User: The target is an ASCH domain-containing protein from an unclassified Luteimonas.

Target sequence: MIPTLEFDNPIFHPGRNTTIRRGDRWHPVPQVRLRLRDGSLSPPTALETALKKFSDLSQSDIAFEHDPKCRSLAGLLREMQRIYPGFDPGEDITVCHFNV

Starting nanobody, numbered sequentially along the chain: QVKLQQSGGGLVQPGGSLRLSCAASESIEVVDNLGWYRQAPGNQRELVATIDSKRRTNYADSVKGRFTISRDNAKNTVYLQMNNLEPGDTAVYYCNLGREVARSPERHYWGQGTQVTVSS

Predicted complex (target, then binder):
Amino acid sequence: MIPTLEFDNPIFHPGRNTTIRRGDRWHPVPQVRLRLRDGSLSPPTALETALKKFSDLSQSDIAFEHDPKCRSLAGLLREMQRIYPGFDPGEDITVCHFNV
Amino acid sequence: QVKLQQSGGGLVQPGGSLRLSCAASESIEVVDNLGWYRQAPGNQRELVATIDSKRRTNYADSVKGRFTISRDNAKNTVYLQMNNLEPGDTAVYYCNLGREVARSPERHYWGQGTQVTVSS
């Protein structure tokens, strides 16, 4: 069964999208189904993953983040810390890329 | 969204064994927060065991060496093997799945509960 990648606000731009996920659970996952805004699931969608420390992220890693607030390193860190109390920039995260 | 269907409880004598099952309606492959809790009458729900997506496990001290959590991602099922059961293990057992959602706190789904009764 192909895993479901879920978003609070599943609004995607055409082409490459990125989401940053805490830990290593998504690496490596070669395909996902996206939970769409209407509650339905996308067709199988290829997922490109890379495991990094948050502190090792570059701007190019997050340039296509689906959430505009997370397209800067400062904005992304703020969101990670909001969601995960105690999130440390030295933690592992997974950079996930997909195309829509 | 995620439905958790439990099975496998019942009445057993001290020293006996039971295996609990919890089947999920969606893939558990990437789920890191998957586990078993229990609640005896008059008590708070307490953690029994967890298993992450890499099959790393953690157990409450009261069950270490007697209980084993495992997962079968192909069947989307988590198990709790309970051996050498004691009367103190009598409780309703619940499976729990924490679903990651971007930009939101983890969503938690609970199974319906399975009674385990250890009595002579």
């Amino acid at each position: 069964m192909i895993p479901t990648l879920e978003f609070d606000n599943p609004i995607f731009h055409p082409g490459r999208n990125t989401t940053i996920r805490r830990g290593d659970r998504w690496h490596p996952v070669p395909q996902v189904r996206l939970r769409l805004r209407d509650g339905s699931l996308s067709p199988p969608t290829a997922l490109e993953t890379a495991l990094k420390k948050f502190s090792d992220l570059s701007q190019s890693d997050i340039a296509f983040e689906h959430d505009p607030k997370c397209r800067s390193l400062a904005g992304l860190l703020r969101e990670m810390q909001r969601i995960y109390p105690g999130f440390d920039p030295g933690e592992d995260i997974t950079v996930c890329h997909f195309n829509v | 969204q995620v439905k958790l269907q439990q099975s496998g409880g019942g009445l057993v004598q001290p020293g006996g064994s039971l295996r609990l099952s919890c089947a999920a309606s969606e893939s558990i492959e990437v789920v890191d927060n998957l586990g078993w809790y229990r609640q005896a009458p008059g008590n708070q729900r307490e953690l029994v065991a967890t298993i992450d997506s890499k099959r790393r496990t953690n157990y409450a001290d009261s069950v270490k060496g007697r209980f084993t959590i495992s997962r079968d991602n192909a069947k989307n099922t988590v198990y709790l093997q309970m051996n050498n059961l004691e009367p103190g293990d009598t409780a309703v057992y619940y499976c729990n799945l924490g679903r990651e959602v971007a930009r939101s706190p983890e969503r938690h789904y609970w199974g319906q509960g399975t009674q385990v009764t250890v009595s002579s």

Expert: Every structure and outcome here reflects how a prediction model sees the interface, and none is a laboratory measurement.

User: What does V30F/R107S do to the nanobody?

Expert: Val30 in CDR1 rests against the target's Pro3 and Trp26, while Arg107 in CDR3 forms a salt bridge with target Glu6. Predicted binding is reduced, and the design has no reliable placement. Phenylalanine may crowd the site and serine gives up a charge pair, so either could be responsible.

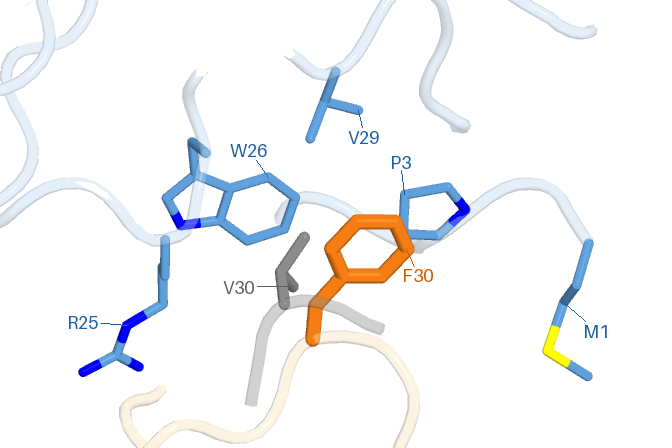
V30F beside target Pro3 and Trp26, with the old side chain gray, the new one orange and target residues blue. In every panel, a dashed line is a polar contact in that particular model; the discussion ignores those that don't recur across predictions.

User: What about S27L/E29D?

Expert: In CDR1, Ser27 lies against target Met1, and Glu29 only grazes target Met1 and Pro3. Predicted binding is essentially unchanged, so the parent sequence stays. Leu27 still meets Met1, and Asp29 settles on Pro3. The nanobody shifts: its Val31 gains contact with target Arg25 and Trp26, while its Glu26 loses a salt bridge to target Arg35. Such gains and losses may cancel.

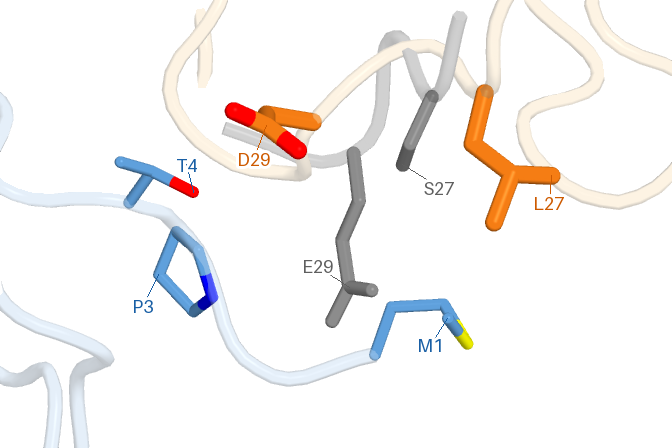
S27L/E29D near target Met1, Pro3 and Thr4, with the old binder laid onto the new pose.

User: How does V30S/E100D fare?

Expert: Val30 touches target Pro3 and Trp26. Glu100 in CDR3 pairs with target Arg21 and Arg25 and hydrogen-bonds to Trp26 and Tyr84. Predicted affinity rises, making this the parent sequence.

Ser30 stays against Trp26. Asp100 keeps the Arg21 salt bridge and Trp26 hydrogen bond, and now simply rests on Arg25. In CDR2, Ser53 reaches target Arg25 and Lys54 bonds to the backbone of target Asp24. The smaller side chains may let the nanobody sit closer to this loop, though their effects cannot be separated.

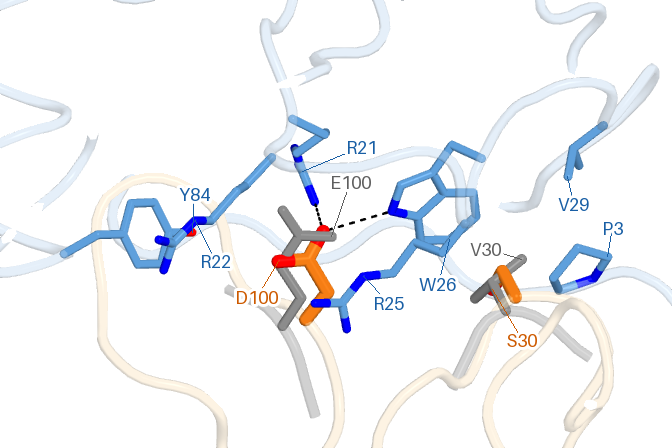
V30S/E100D among target Pro3, Arg21, Arg25, Trp26 and Tyr84.

User: And S53P/R99P on that new parent?

Expert: Ser53 leans on target Arg25, and Arg99 in CDR3 on target Glu6. The design scores far below the parent sequence, with no dependable pose. Proline restricts the backbone and removes its amide hydrogen, which could distort either loop.

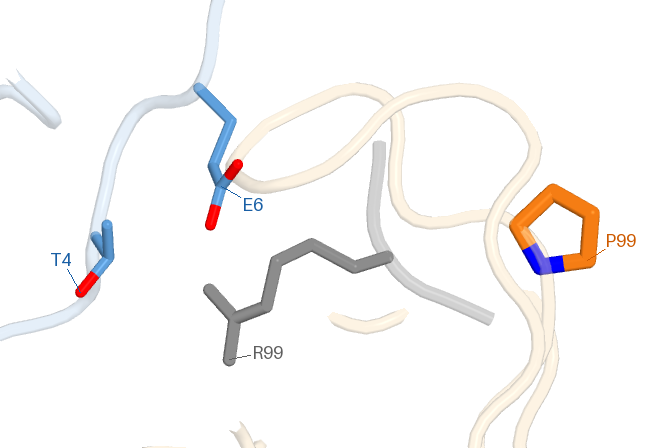
R99P near target Thr4 and Glu6, with the variant laid onto the earlier design's pose.

User: What happens with S30G/S104R?

Expert: Ser30 contacts target Trp26, and Ser104 in CDR3 sits against target Asp8. Computed binding goes down sharply, and the prediction settles on no clear complex. Arginine might seem a natural partner for Asp8, but it may not fit there. Alternatively, glycine may loosen CDR1.

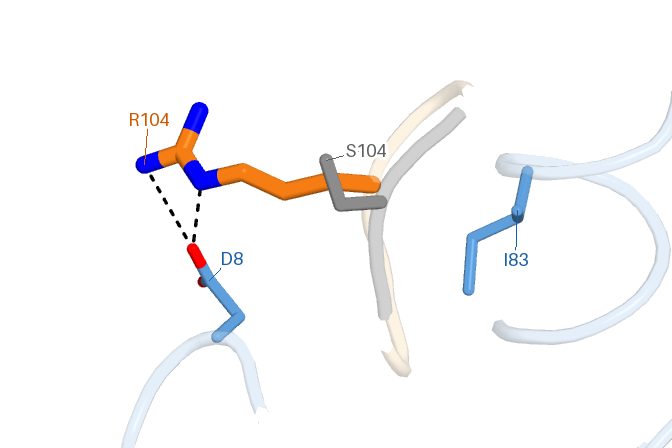
S104R near target Asp8 and Ile83.

User: How about D32L/V101L?

Expert: Asp32 in CDR1 lies against target Arg25 and forms a salt bridge with it, though it is also near the like-charged Asp24. Val101 in CDR3 lies along target Glu6, Phe7 and Asp8. The pair is predicted to be severely damaging, leaving the pose uncertain. Losing the charge that complements Arg25 is a plausible cause, but Leu101 may contribute.

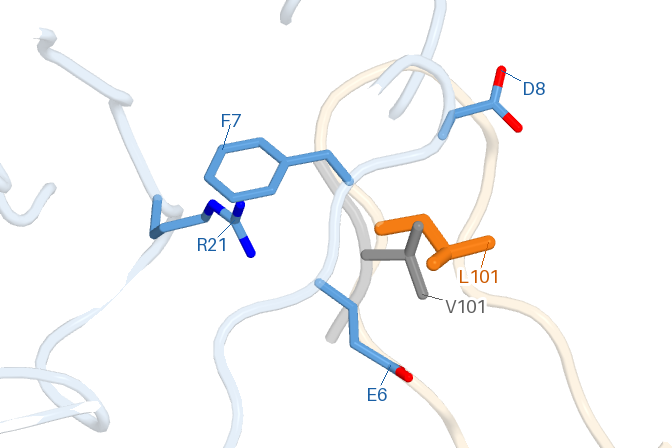
V101L beside target Glu6, Phe7, Asp8 and Arg21.

User: What comes of N58K/H108Q?

Expert: Neither Asn58 in CDR2 nor His108 in CDR3 makes lasting contact with the target. This design scores above the parent sequence and replaces it. The new residues also make no lasting contact, so the interface does not explain the gain.

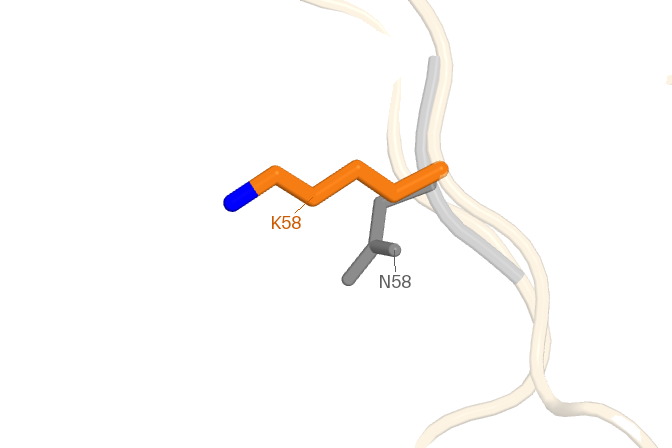
N58K, with no target residue close enough to be drawn.

User: Next is D32Q/V101F.

Expert: Asp32 still pairs with target Arg25, and Val101 lines target Glu6 through Asp8. Predicted affinity falls steeply, and no trustworthy pose emerges. Glutamine is polar but cannot form a salt bridge, again suggesting that the charge at 32 matters. However, both designs that remove it also change position 101.

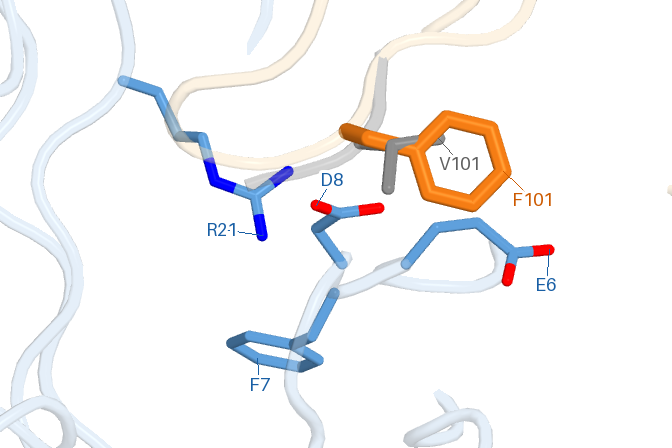
V101F beside target Glu6, Phe7, Asp8 and Arg21.

User: What is the effect of E26R/P105S?

Expert: Glu26 in CDR1 forms a salt bridge with target Arg35 while sitting near target Glu6. Pro105 in CDR3 just brushes target Ile83. Predicted binding is greatly reduced, without a well-defined complex. Reversing the charge could turn attraction to Arg35 into repulsion, and losing proline could make CDR3 too flexible.

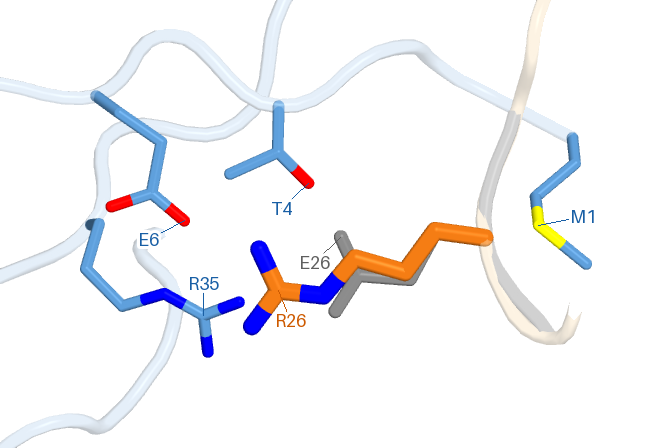
E26R near target Glu6 and Arg35, with the variant laid onto the earlier design's pose.

User: And S53R/D100N?

Expert: Both old residues touch target Arg25, and Asp100 also bonds to target Arg21 and Trp26. The result is far below the parent sequence, with the nanobody's position unresolved. Asparagine keeps aspartate's shape but lacks its charge, while Arg53 adds a positive charge near Arg25. Both plausibly suit this arginine-rich patch poorly.

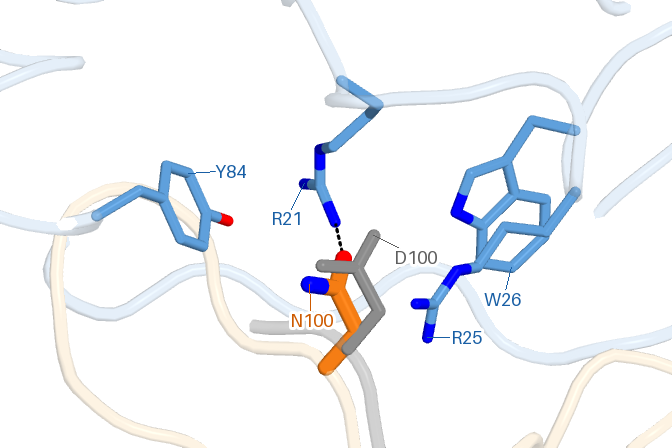
D100N among target Arg21, Arg25, Trp26 and Tyr84.

User: What does S30N/D100S give?

Expert: Ser30 rests on target Trp26, and Asp100 engages target Arg21, Arg25 and Trp26. Computed binding drops heavily, and the model cannot place the nanobody with confidence. Like the previous design, this one neutralizes position 100, which suggests a need for an acid there, although Asn30 may share the blame.

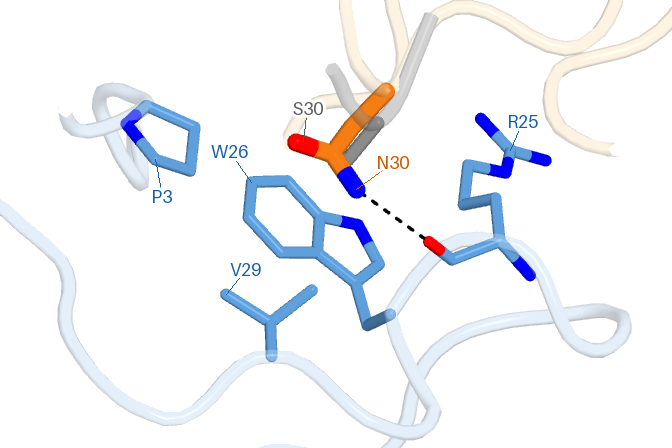
S30N near target Pro3, Arg25, Trp26 and Val29.

User: How does V101F/S104N compare?

Expert: Val101 runs along target Glu6, Phe7 and Asp8, and Ser104 also touches Asp8. These mutations are predicted to be very damaging, and no convincing pose remains. Both designs that enlarge Ser104 fare badly, hinting at limited room, but so do both containing Phe101. The cause stays open.

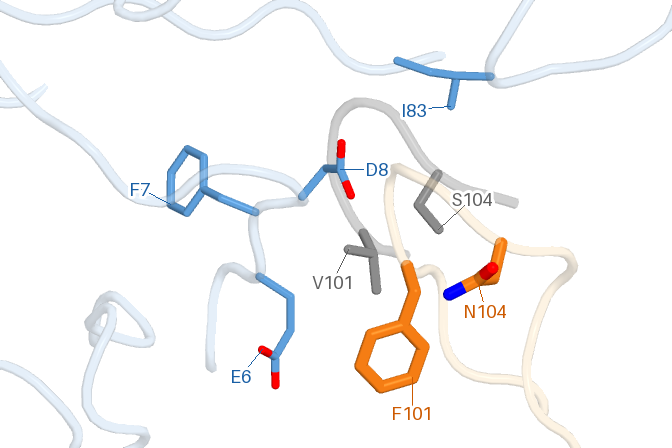
V101F/S104N near target Glu6, Phe7, Asp8 and Ile83.

User: What about R99Q/A102D?

Expert: In this parent, Arg99 hydrogen-bonds to target Thr4 and pairs with Glu6, but lies near the like-charged Arg35. Ala102 in CDR3 touches target Phe7 and makes backbone-to-backbone hydrogen bonds with Glu6 and Asp8. Predicted affinity rises substantially, and this becomes the parent sequence.

Asp102 keeps those contacts and adds a salt bridge to target Arg21 and hydrogen bonds to Thr19 and His66, despite the nearby Glu65. Gln99 rests on Glu6, giving up the salt bridge but also the repulsion from Arg35. A carboxylate reaching polar partners that alanine could not use is a likely benefit, though neither mutation is tested alone.

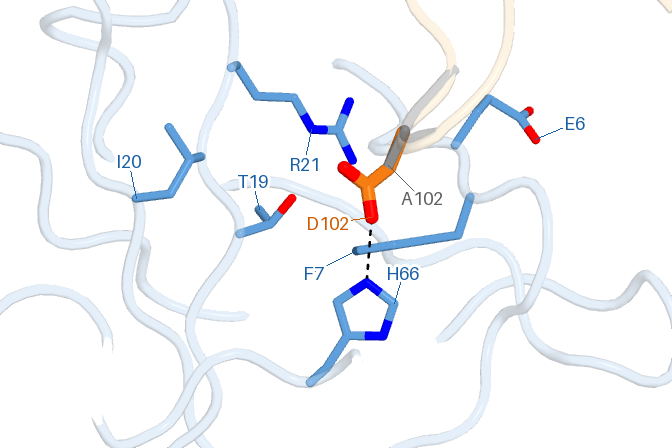
A102D among target Glu6, Phe7, Thr19, Arg21 and His66.

User: What happens with S30L/R103N?

Expert: Ser30 touches target Trp26. Arg103 in CDR3 here forms a salt bridge with target Glu65 and lies against Cys70 and Ile83. The design scores far below the parent sequence.

Leu30 spreads across target Pro3, Trp26 and Val29, while Asn103 trades arginine's contacts for a hydrogen bond to target Asp67. The nanobody's Asp100 gains a salt bridge to target Arg25, but its Glu26 and Ser27 lose target Arg35 and Met1. Leucine may displace CDR1, and asparagine probably lacks the reach and charge suited to position 103.

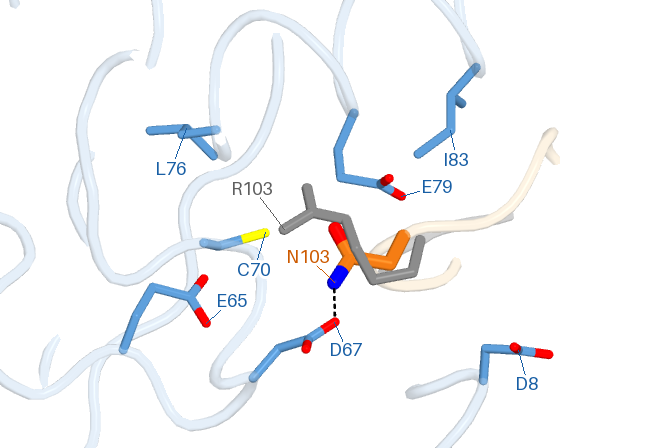
R103N near target Glu65, Asp67, Cys70 and Ile83.

User: And Q99N/E106D?

Expert: Gln99 rests on target Glu6, and Glu106 in CDR3 pairs with target Arg25. Computed binding goes down a long way. Asn99 hardly reaches Glu6, and Asp106 has no consistent partner. The nanobody's Asp32 also loses its salt bridge to Arg25, although Asp100 gains one. Each mutation preserves the chemistry but removes a methylene group, so lost reach is a likely explanation.

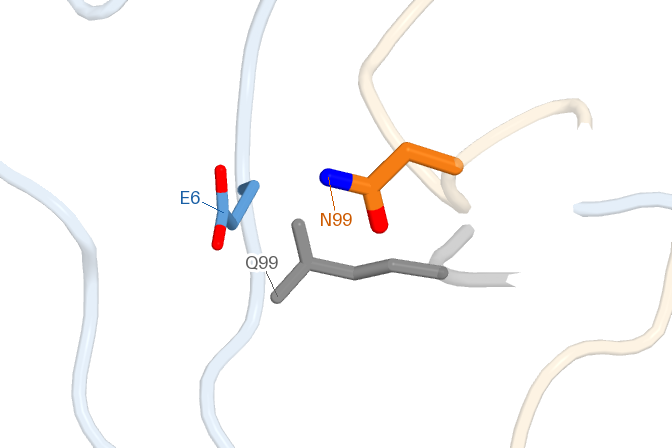
Q99N beside target Glu6.

User: How does V101Y/R103K do?

Expert: Val101 contacts target Glu6, Phe7 and Asp8, while Arg103 meets target Glu65, Cys70 and Ile83. The pair is predicted to be tolerated, scoring about level with the parent sequence, which is retained.

Lys103 reproduces arginine's contacts, and Tyr101 keeps Glu6 and Phe7 but not Asp8. The nanobody's Asp102 loses target Arg21 while settling against His66, and Arg107 loses its salt bridge to target Glu6. The contacts do not fully explain the tie. Since tyrosine fits in this parent, bulk alone is a poor explanation for the earlier results with Leu101 and Phe101.

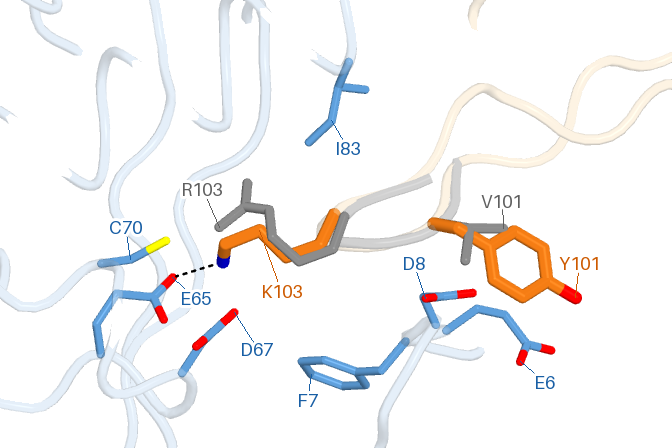
V101Y/R103K near target Glu6, Phe7, Glu65, Cys70 and Ile83.

User: Which design is best overall?

Expert: It carries V30S/N58K/R99Q/D100 in place of Glu100/A102D/H108Q, scores far above the starting nanobody and has a confidently predicted interface.

Final sequence: QVKLQQSGGGLVQPGGSLRLSCAASESIESVDNLGWYRQAPGNQRELVATIDSKRRTKYADSVKGRFTISRDNAKNTVYLQMNNLEPGDTAVYYCNLGQDVDRSPERQYWGQGTQVTVSS

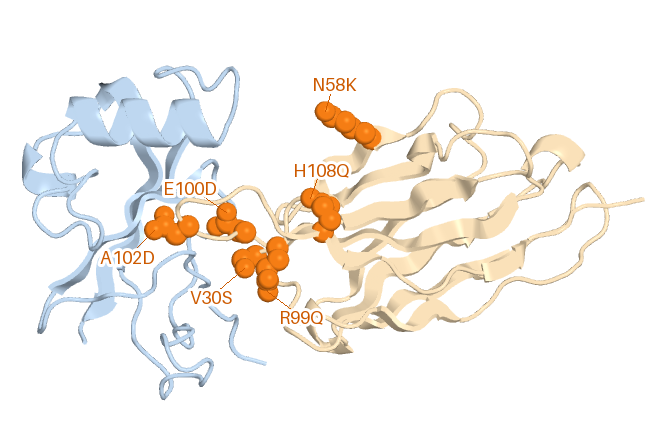
The whole final complex, with the target pale blue, the binder pale orange and side chains that differ from the start as orange spheres.

User: What does this target want from a binder?

Expert: The predictions favor acidic side chains facing the target's Arg21 and Arg25: the binder's Asp100 and Asp102 for the former, Asp32 and the longer Glu106 for the latter. CDR3 also runs along target Glu6 to Asp8, using the backbone of position 102, glutamine at 99, valine or possibly tyrosine at 101, and a small serine at 104. Position 103 suits a long, positive side chain, arginine or lysine, that reaches target Glu65 and lies against Cys70 and Ile83.

Around this core, the favored binder has Ser30 against target Trp26, Glu26 paired with target Arg35, Arg107 with target Glu6, and Ser53, Lys54 and Arg56 along target Asp24 and Arg25. Binder positions 27 and 29 appear more forgiving.

The predictions disfavor designs that neutralize or reverse the acids at 26, 32 and 100, shorten 99 and 106, put proline at 53 and 99, enlarge 104, or replace Ser30 with glycine or a larger residue. Because every mutation comes paired with another, these preferences for individual positions remain inferences.